Biochemist: The target is a DUF493 domain-containing protein from Cytophagales.

Target sequence: MKEKFNEAAFKERLEAQTSFPTLYPFKFIVPKKSLAELKALFPNRQLVFKDSSKGNYTSVSFQLMVPNSERILEVYRKAATVEGLIAL

Starting antibody Fv, numbered sequentially along each chain: VH: EVQLQQSGPGLVKPSQTLSLTCAISGDSSSGDVQLWNWIRQSPSRGLEWLGRTNLKPYLRNDYAVSVKSRITINPDTSKNQFSLQLNSVTPEDTAVYYCARQALKLDEGSFFFILDVWGQGTMVTVSS VL: QAVVTQPASVSGSPGQSITISCTGTSSDSGVLDLLSWYQQHPGKAPKLIIYEVSKRASGISYRFSGSKSGNTASLTISGLQAEDEANYYCSSGFFDPSFGGGTKVTVL

A model of the two together, with the target as the first chain:
């Protein structure tokens, strides 16, 4: 079972495609029951919500001005603590 | 446009590990809302979803219950590809294996996922 | 067990309309709300033709249409052509697709 994400490879690819600082779009999908947990992690953000067609999931979007790729990874690490979250 | 190219051996002996790779090419970064799947097809079972990975950090893969104990899907962001390993194969695992992109569709304030791009398929025979 | 079922085969003559059914195996008709249809020619990968019951994928002919009534979804092919001879699969599920057994369409 592969357990670790290769952060160095992700950062390298992202930095090759992006000039920093940049306005980075984050989008997450969470089960409805996990929505409050995700909101609590980003309390000062203008989050945009869309429900799935059946309403069991919510898409959560926001943009963040980031100075470098490490800040992007910090957001993903924080989001990954939410039960059932998928990053898009 | 996104294209998926599969590679890997077509013959595997029982009890060994089936290993396949799917390489992603084209502008896969536009949209950013993509999940990567393995699906197989056999005459006896039809199309069967096996599992899914994301090339984004810190995410768990999802696996079908039927293969959960034997399957591993490994993303490789540096090569823009992902792989399938299926351990302890039997002749029941003989199938055409496909990789496929699962893309987000947005419609009128709602969303869902579709399997819109598929690899060419790899026939894998499990036989002694 | 399969979440949805399909007939094994359907046939029609050129120019006719044919319909392929996809029936949920449970009494929960919500299984079909996000139904997709795929076309597969021999030796090729499946190709998405209809999603969310009735919406055509990009580049798909208006001859293909989808609908749903009760616990049965339907794919209709109007103006049947030789190139429509293929296997057709319905698929349900939000994340984890569950495929029907497939329907072979024969053009007579």
């Amino acid at each position: 079972m592969k357990e670790k994400f290769n952060e160095a490879a992700f950062k390298e690819r992202l930095e090759a495609q992006t000039s920093f600082p940049t306005l980075y779009p984050f989008k997450f999908i969470v089960p409805k029951k996990s929505l409050a947990e995700l909101k609590a992690l980003f309390p000062n953000r203008q989050l945009v919500f869309k429900d799935s067609s059946k309403g069991n999931y919510t898409s959560v979007s926001f943009q963040l001005m980031v100075p470098n790729s490490e800040r992007i990874l910090e957001v993903y690490r924080k989001a990954a603590t939410v039960e059932g979250l998928i990053a898009l | 446009e996104v294209q998926l190219q599969q590679s890997g051996p077509g013959l595997v002996k029982p009890s060994q590990t089936l290993s396949l790779t799917c390489a992603i090419s084209g502008d896969s970064s536009s949209g950013d809302v993509q999940l990567w799947n393995w699906i197989r097809q056999s005459p006896s079972r039809g199309l069967e979803w096996l599992g899914r990975t994301n090339l984004k950090p810190y995410l768990r893969n999802d696996y079908a219950v039927s293969v959960k104990s034997r399957i591993t899907i490994n993303p490789d962001t540096s090569k823009n590809q992902f792989s399938l390993q299926l351990n302890s194969v039997t002749p029941e695992d003989t199938a055409v294996y496909y990789c496929a992109r699962q893309a987000l569709k947005l419609d009128e304030g709602s969303f869902f996922f579709i399997l819109d791009v598929w690899g060419q398929g790899t026939m894998v025979t499990v036989s002694s | 067990q399969a979440v949805v079922t399909q007939p094994a085969s359907v046939s029609g003559s050129p120019g006719q309309s044919i319909t392929i059914s996809c029936t949920g195996t449970s009494s929960d008709s919500g299984v079909l709300d996000l139904l997709s249809w795929y076309q597969q020619h021999p030796g090729k990968a499946p190709k998405l033709i209809i999603y969310e019951v009735s919406k055509r994928a990009s580049g798909i002919s208006y001859r293909f249409s989808g609908s749903k009534s009760g616990n049965t979804a339907s794919l209709t092919i109007s103006g049947l052509q030789a190139e429509d001879e293929a296997n057709y699969y319905c698929s349900s599920g939000f994340f984890d697709p569950s495929f029907g057994g497939g329907t072979k369409v024969t053009v007579l």

Structural biologist: Every structure and binding outcome discussed here is a computational prediction, not a measurement.

Biochemist: What does the first step, H:Y58->F + L:D33->N, do?

Structural biologist: It ranks about the same, so the starting design remains the current lead. The mutations lie in CDR-H2 of the heavy chain (H:) and CDR-L1 of the light chain (L:). Neither design docks reliably, so there are no contacts to compare.

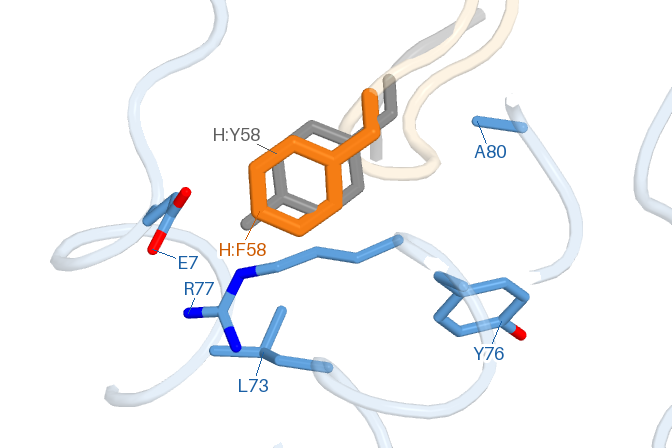
H:Y58->F near target E7, L73, Y76 and R77, with the old side chain gray, the new one orange and target residues blue. Only one of the repeated predictions is pictured each time, with dashes for its possible hydrogen bonds; some don't hold up in repeat predictions, and the text doesn't count them.

Biochemist: And H:Y58->D + L:F94->I?

Structural biologist: Predicted affinity falls. CDR-H2 and CDR-L3 each lose an aromatic ring, but the placement is still too uncertain for contacts to explain the result.

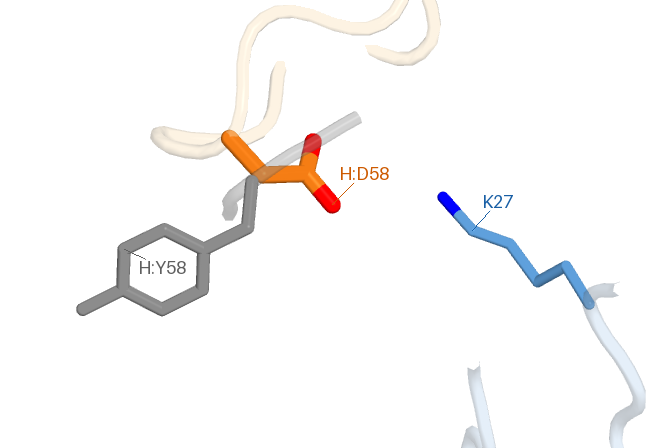
H:Y58->D with target K27, the old binder overlaid on the new pose.

Biochemist: What about H:S110->G?

Structural biologist: It ranks better and becomes the current lead. The antibody now has a credible pose, with this CDR-H3 glycine just grazing target K50 through S53. Since it makes so little contact, I infer that its small size or flexible backbone lets neighbouring H:F111 settle against the target.

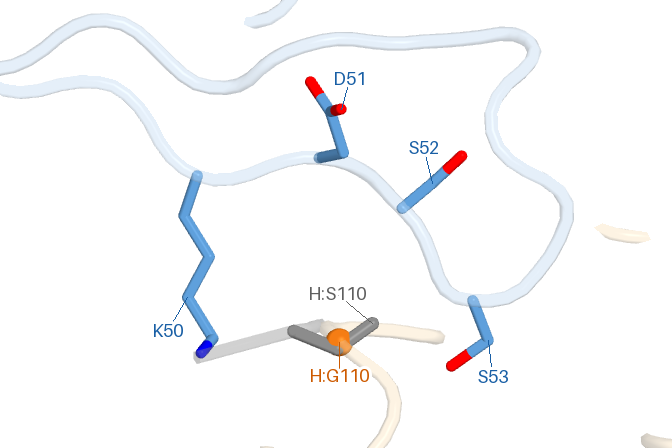
H:S110->G beside target K50, D51, S52 and S53.

Biochemist: How does H:F111->R + L:G30->E fare?

Structural biologist: Predicted affinity falls sharply, and the pose becomes unreliable. In the current lead, H:F111 lies against target I29, K50 through S52 and Y57 through S59, while its backbone hydrogen-bonds to target S53. The backbone of L:G30, in CDR-L1, bonds to target K54. A flexible, charged arginine probably replaces the ring poorly on those strands, though the glutamate could also contribute.

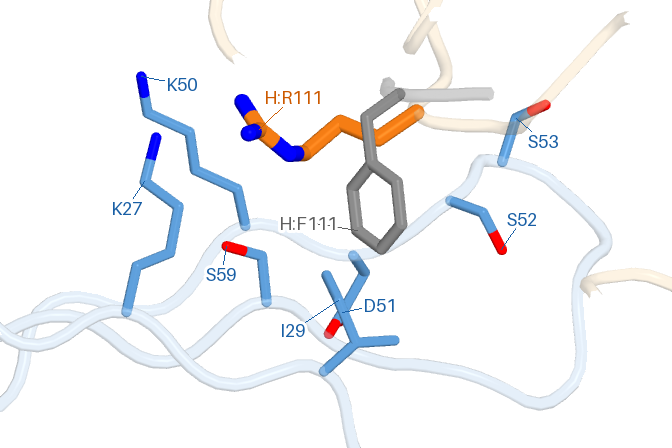
H:F111->R among target K27, I29, K50 through S53 and S59.

Biochemist: What comes of L:F95->Y?

Structural biologist: The ranking is essentially unchanged, and the phenylalanine stays. It touches target Y57 and I86 from CDR-L3, whereas tyrosine keeps only I86. Elsewhere, H:Y58 gains target F5 and L:L34 loses target S53. The added hydroxyl brings no evident benefit.

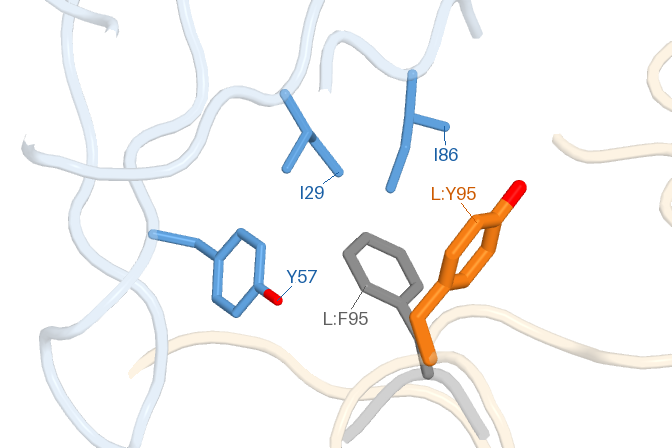
L:F95->Y with target I29, Y57 and I86.

Biochemist: And H:L35->F + H:L59->Q?

Structural biologist: This pair is far superior by the score and is carried forward. In CDR-H1, phenylalanine keeps leucine's contact with target L88 and also reaches I86. In CDR-H2, H:L59 has no consistent partner, but glutamine rests against target I86 and A87 and hydrogen-bonds to the A87 backbone. An amide suits such exposed main chain.

Farther away, H:Y58 picks up target F5 and H:T77 changes its bonding to target R13, while a few framework contacts disappear. Either mutation could drive the gain.

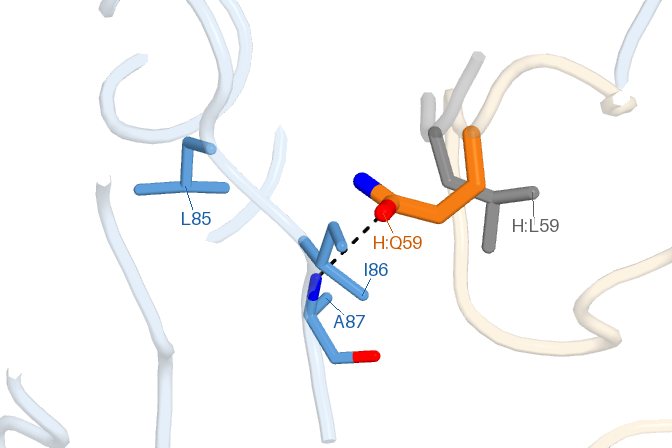
H:L59->Q next to target L85, I86 and A87.

Biochemist: What happens with H:N54->F + H:Q59->I?

Structural biologist: It ranks far worse. Both original CDR-H2 amides hydrogen-bond to the backbone of target A87, which neither hydrophobic side chain can do. The antibody shifts, with H:F54 meeting target L88, H:I59 meeting target F5, and H:K56 leaving target A87 and L88. That suggests the amides help hold the target's C-terminal tail in position.

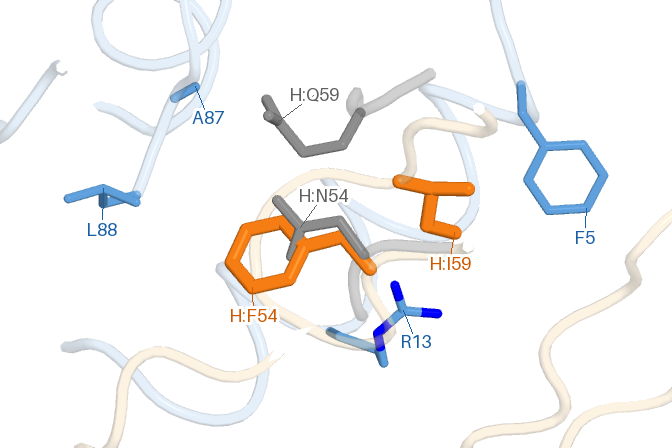
H:N54->F + H:Q59->I with target F5, R13, A87 and L88, the old binder overlaid on the new pose.

Biochemist: How about H:P57->L + H:F111->N?

Structural biologist: These are expected to reduce affinity greatly, and no dependable pose remains. H:P57 normally nestles against target F5, F10, L73 and Y76, and its rigidity may shape CDR-H2. Asparagine, meanwhile, lacks the broad nonpolar face of H:F111. Both steps replacing that ring lose the pose, although each includes another mutation.

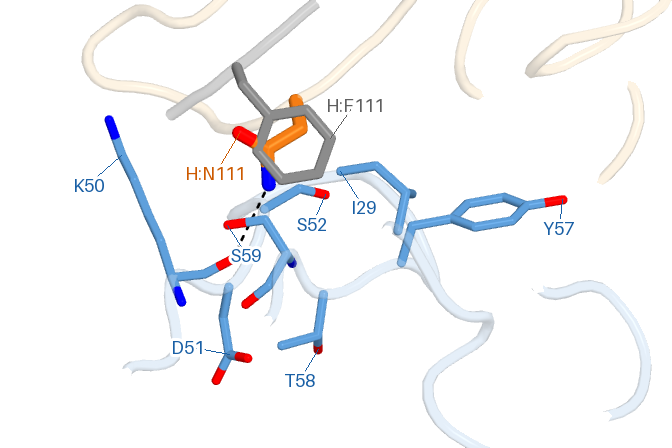
H:F111->N with target I29, K50 through S52 and Y57 through S59.

Biochemist: What does H:Y58->F + L:F94->M give?

Structural biologist: A large fall in predicted affinity. H:F58 still lies against target E7, L73, Y76 and R77, but loses the tyrosine's hydrogen bonds to E7 and R77 and its contact with F5. L:M94 touches target S52 and Y57, just as the phenylalanine does. The cost could come from the missing hydroxyl or from losing an aromatic partner for target Y57.

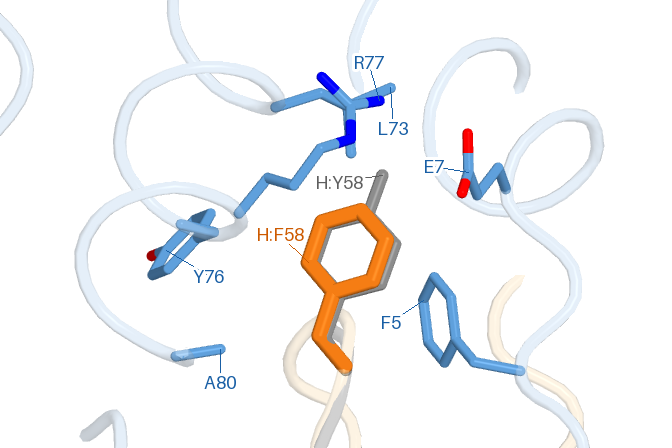
H:Y58->F amid target F5, E7, L73, Y76 and R77.

Biochemist: And H:G110->R + H:F113->W?

Structural biologist: It is far inferior by the score, despite new contacts. Arginine bonds to the backbone of target S52 and leans on S53, while tryptophan keeps target I29 and adds L88. However, the hydrogen bonds from H:D107 to target K50 and from H:T77 to target R13 vanish. Extra bulk may disturb how CDR-H3 sits.

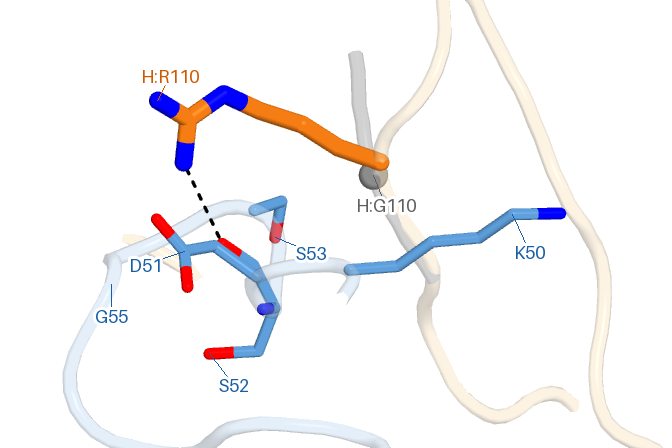
H:G110->R alongside target K50 through S53 and G55.

Biochemist: Where does H:V33->H + H:G110->L land?

Structural biologist: It ranks worse than the current lead. Histidine in CDR-H1 touches target K27 instead of valine's partner, L88. Leucine presses more fully on target D51 through S53 than glycine does, yet H:D107 again loses its bond to target K50. This fits a preference for glycine, though only the serine comparison isolates that position.

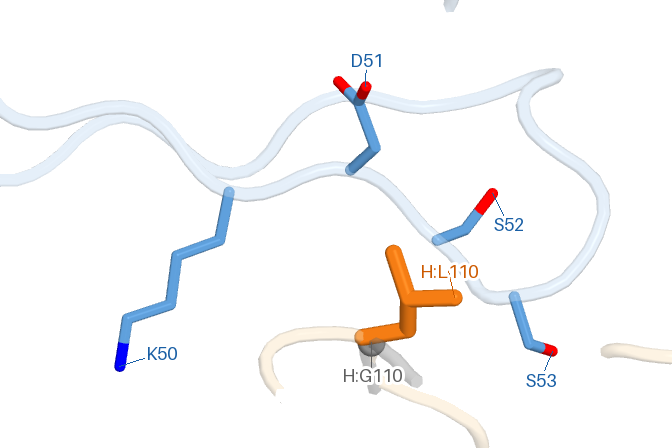
H:G110->L beside target K50, D51, S52 and S53.

Biochemist: What about H:N61->R + L:E52->A?

Structural biologist: Predicted affinity falls steeply. Arginine in CDR-H2 might seem a natural match for target E3, but it merely keeps that contact and loses the backbone hydrogen bond made by H:N61. In CDR-L2, L:E52 only brushes target S53, and alanine has no lasting contact. These modest changes don't readily explain so large a drop.

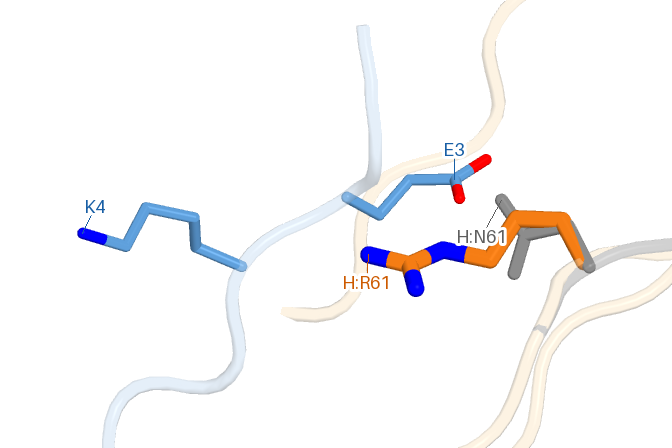
H:N61->R near target E3 and K4.

Biochemist: How does H:K56->G + H:Y58->F compare?

Structural biologist: It ranks much worse. H:K56 lies along target A87 and L88, whereas glycine only skims target R13 in a rearranged complex. H:F58 now meets target F5, Y76 and A87, H:N54 loses its bond to A87, and H:P57 leaves target F5 and L73. The lysine's long chain plausibly braces CDR-H2 against the tail.

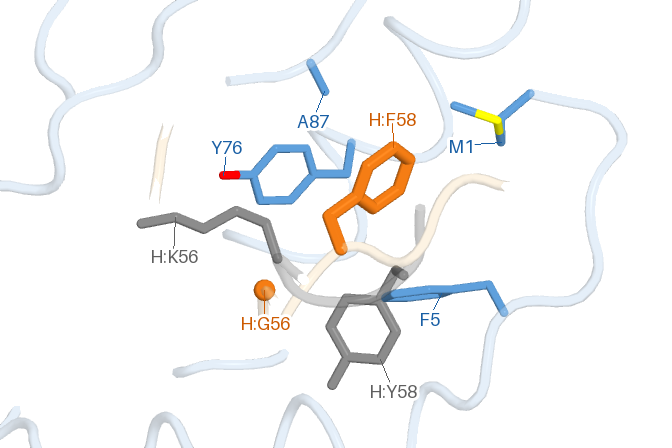
H:K56->G + H:Y58->F with target M1, F5, Y76 and A87, the old binder overlaid on the new pose.

Biochemist: And H:F35->L + H:Y58->F?

Structural biologist: Predicted affinity rises, making this the current lead. The restored leucine keeps target L88 but gives up I86. H:F58 stays against target E7, L73, Y76 and R77, without the hydrogen bonds or the F5 contact. Elsewhere, H:K56 gains target Y76, and framework H:I71 and H:T72 reach target K2 and E3, although H:T77 and H:D107 lose their earlier bonds.

Neither mutation can take sole credit, but the hydroxyl and those bonds are evidently dispensable here. That casts suspicion on L:F94->M and H:K56->G in the earlier pairings.

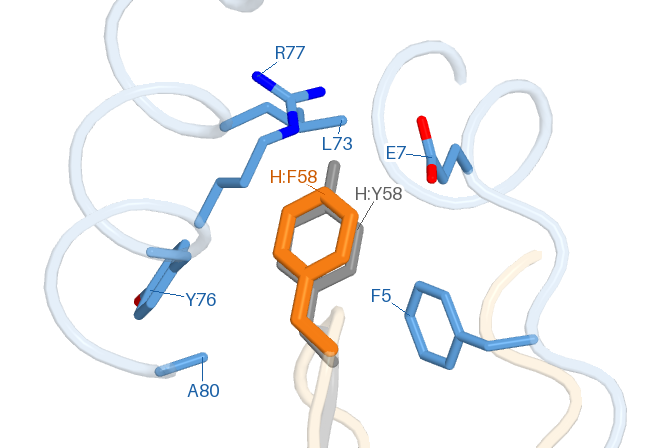
H:Y58->F with target F5, E7, L73, Y76, R77 and A80.

Biochemist: What does H:Q59->P + L:D96->P do?

Structural biologist: It is expected to reduce affinity severely, and the docking becomes uncertain. Proline removes the amide that bonds to target A87. L:D96 has no regular target partner, but proline there could distort CDR-L3 beside its contacting phenylalanines.

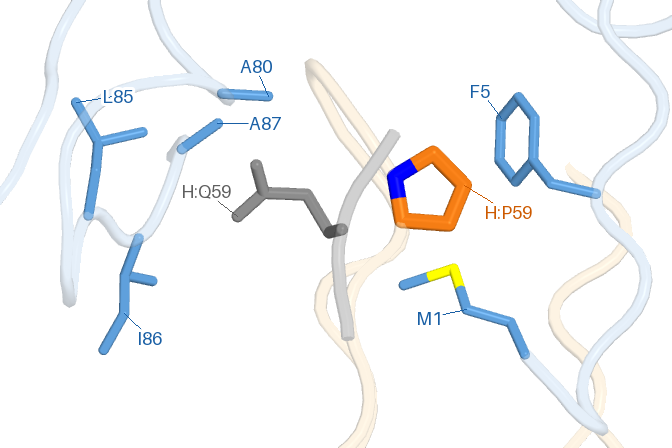
H:Q59->P with target M1, F5 and L85 through A87, the variant overlaid on the earlier design's pose.

Biochemist: Which design ranks best overall?

Structural biologist: The one carrying H:Y58->F + H:L59->Q + H:S110->G. It ranks far better than the start and has a confidently predicted interface.

Its sequence: VH: EVQLQQSGPGLVKPSQTLSLTCAISGDSSSGDVQLWNWIRQSPSRGLEWLGRTNLKPFQRNDYAVSVKSRITINPDTSKNQFSLQLNSVTPEDTAVYYCARQALKLDEGGFFFILDVWGQGTMVTVSS VL: QAVVTQPASVSGSPGQSITISCTGTSSDSGVLDLLSWYQQHPGKAPKLIIYEVSKRASGISYRFSGSKSGNTASLTISGLQAEDEANYYCSSGFFDPSFGGGTKVTVL

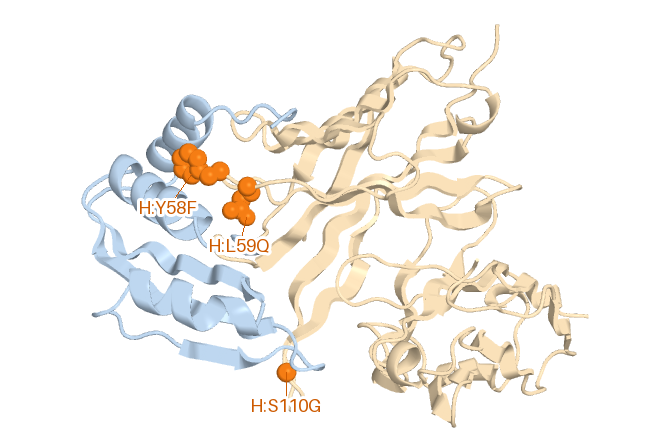
The whole final complex, with the target pale blue, the binder pale orange and side chains that differ from the start as orange spheres.

Biochemist: So what does this target want from a binder?

Structural biologist: The predictions favor aromatic rings over the strands around target I29 and Y57, chiefly H:F111, supported by H:F113, L:F94 and L:F95. They also favor glycine at H:110, beside the backbone pairing with target D51 and S53.

At the target's tail, they favor the amides H:N54 and H:Q59 for the A87 backbone, the long H:K56 alongside, and nonpolar H:V33 and H:L35 against L88. H:P57 and an aromatic ring at H:58 cover the helical face around target Y76, while H:N61 and nearby framework residues meet the target's N-terminus.

The predictions argue against bulk at H:110, polar replacements for H:F111, removing those amides or the lysine, and new prolines at H:59 and L:96. Those cautions come from paired mutations, so each is tentative on its own.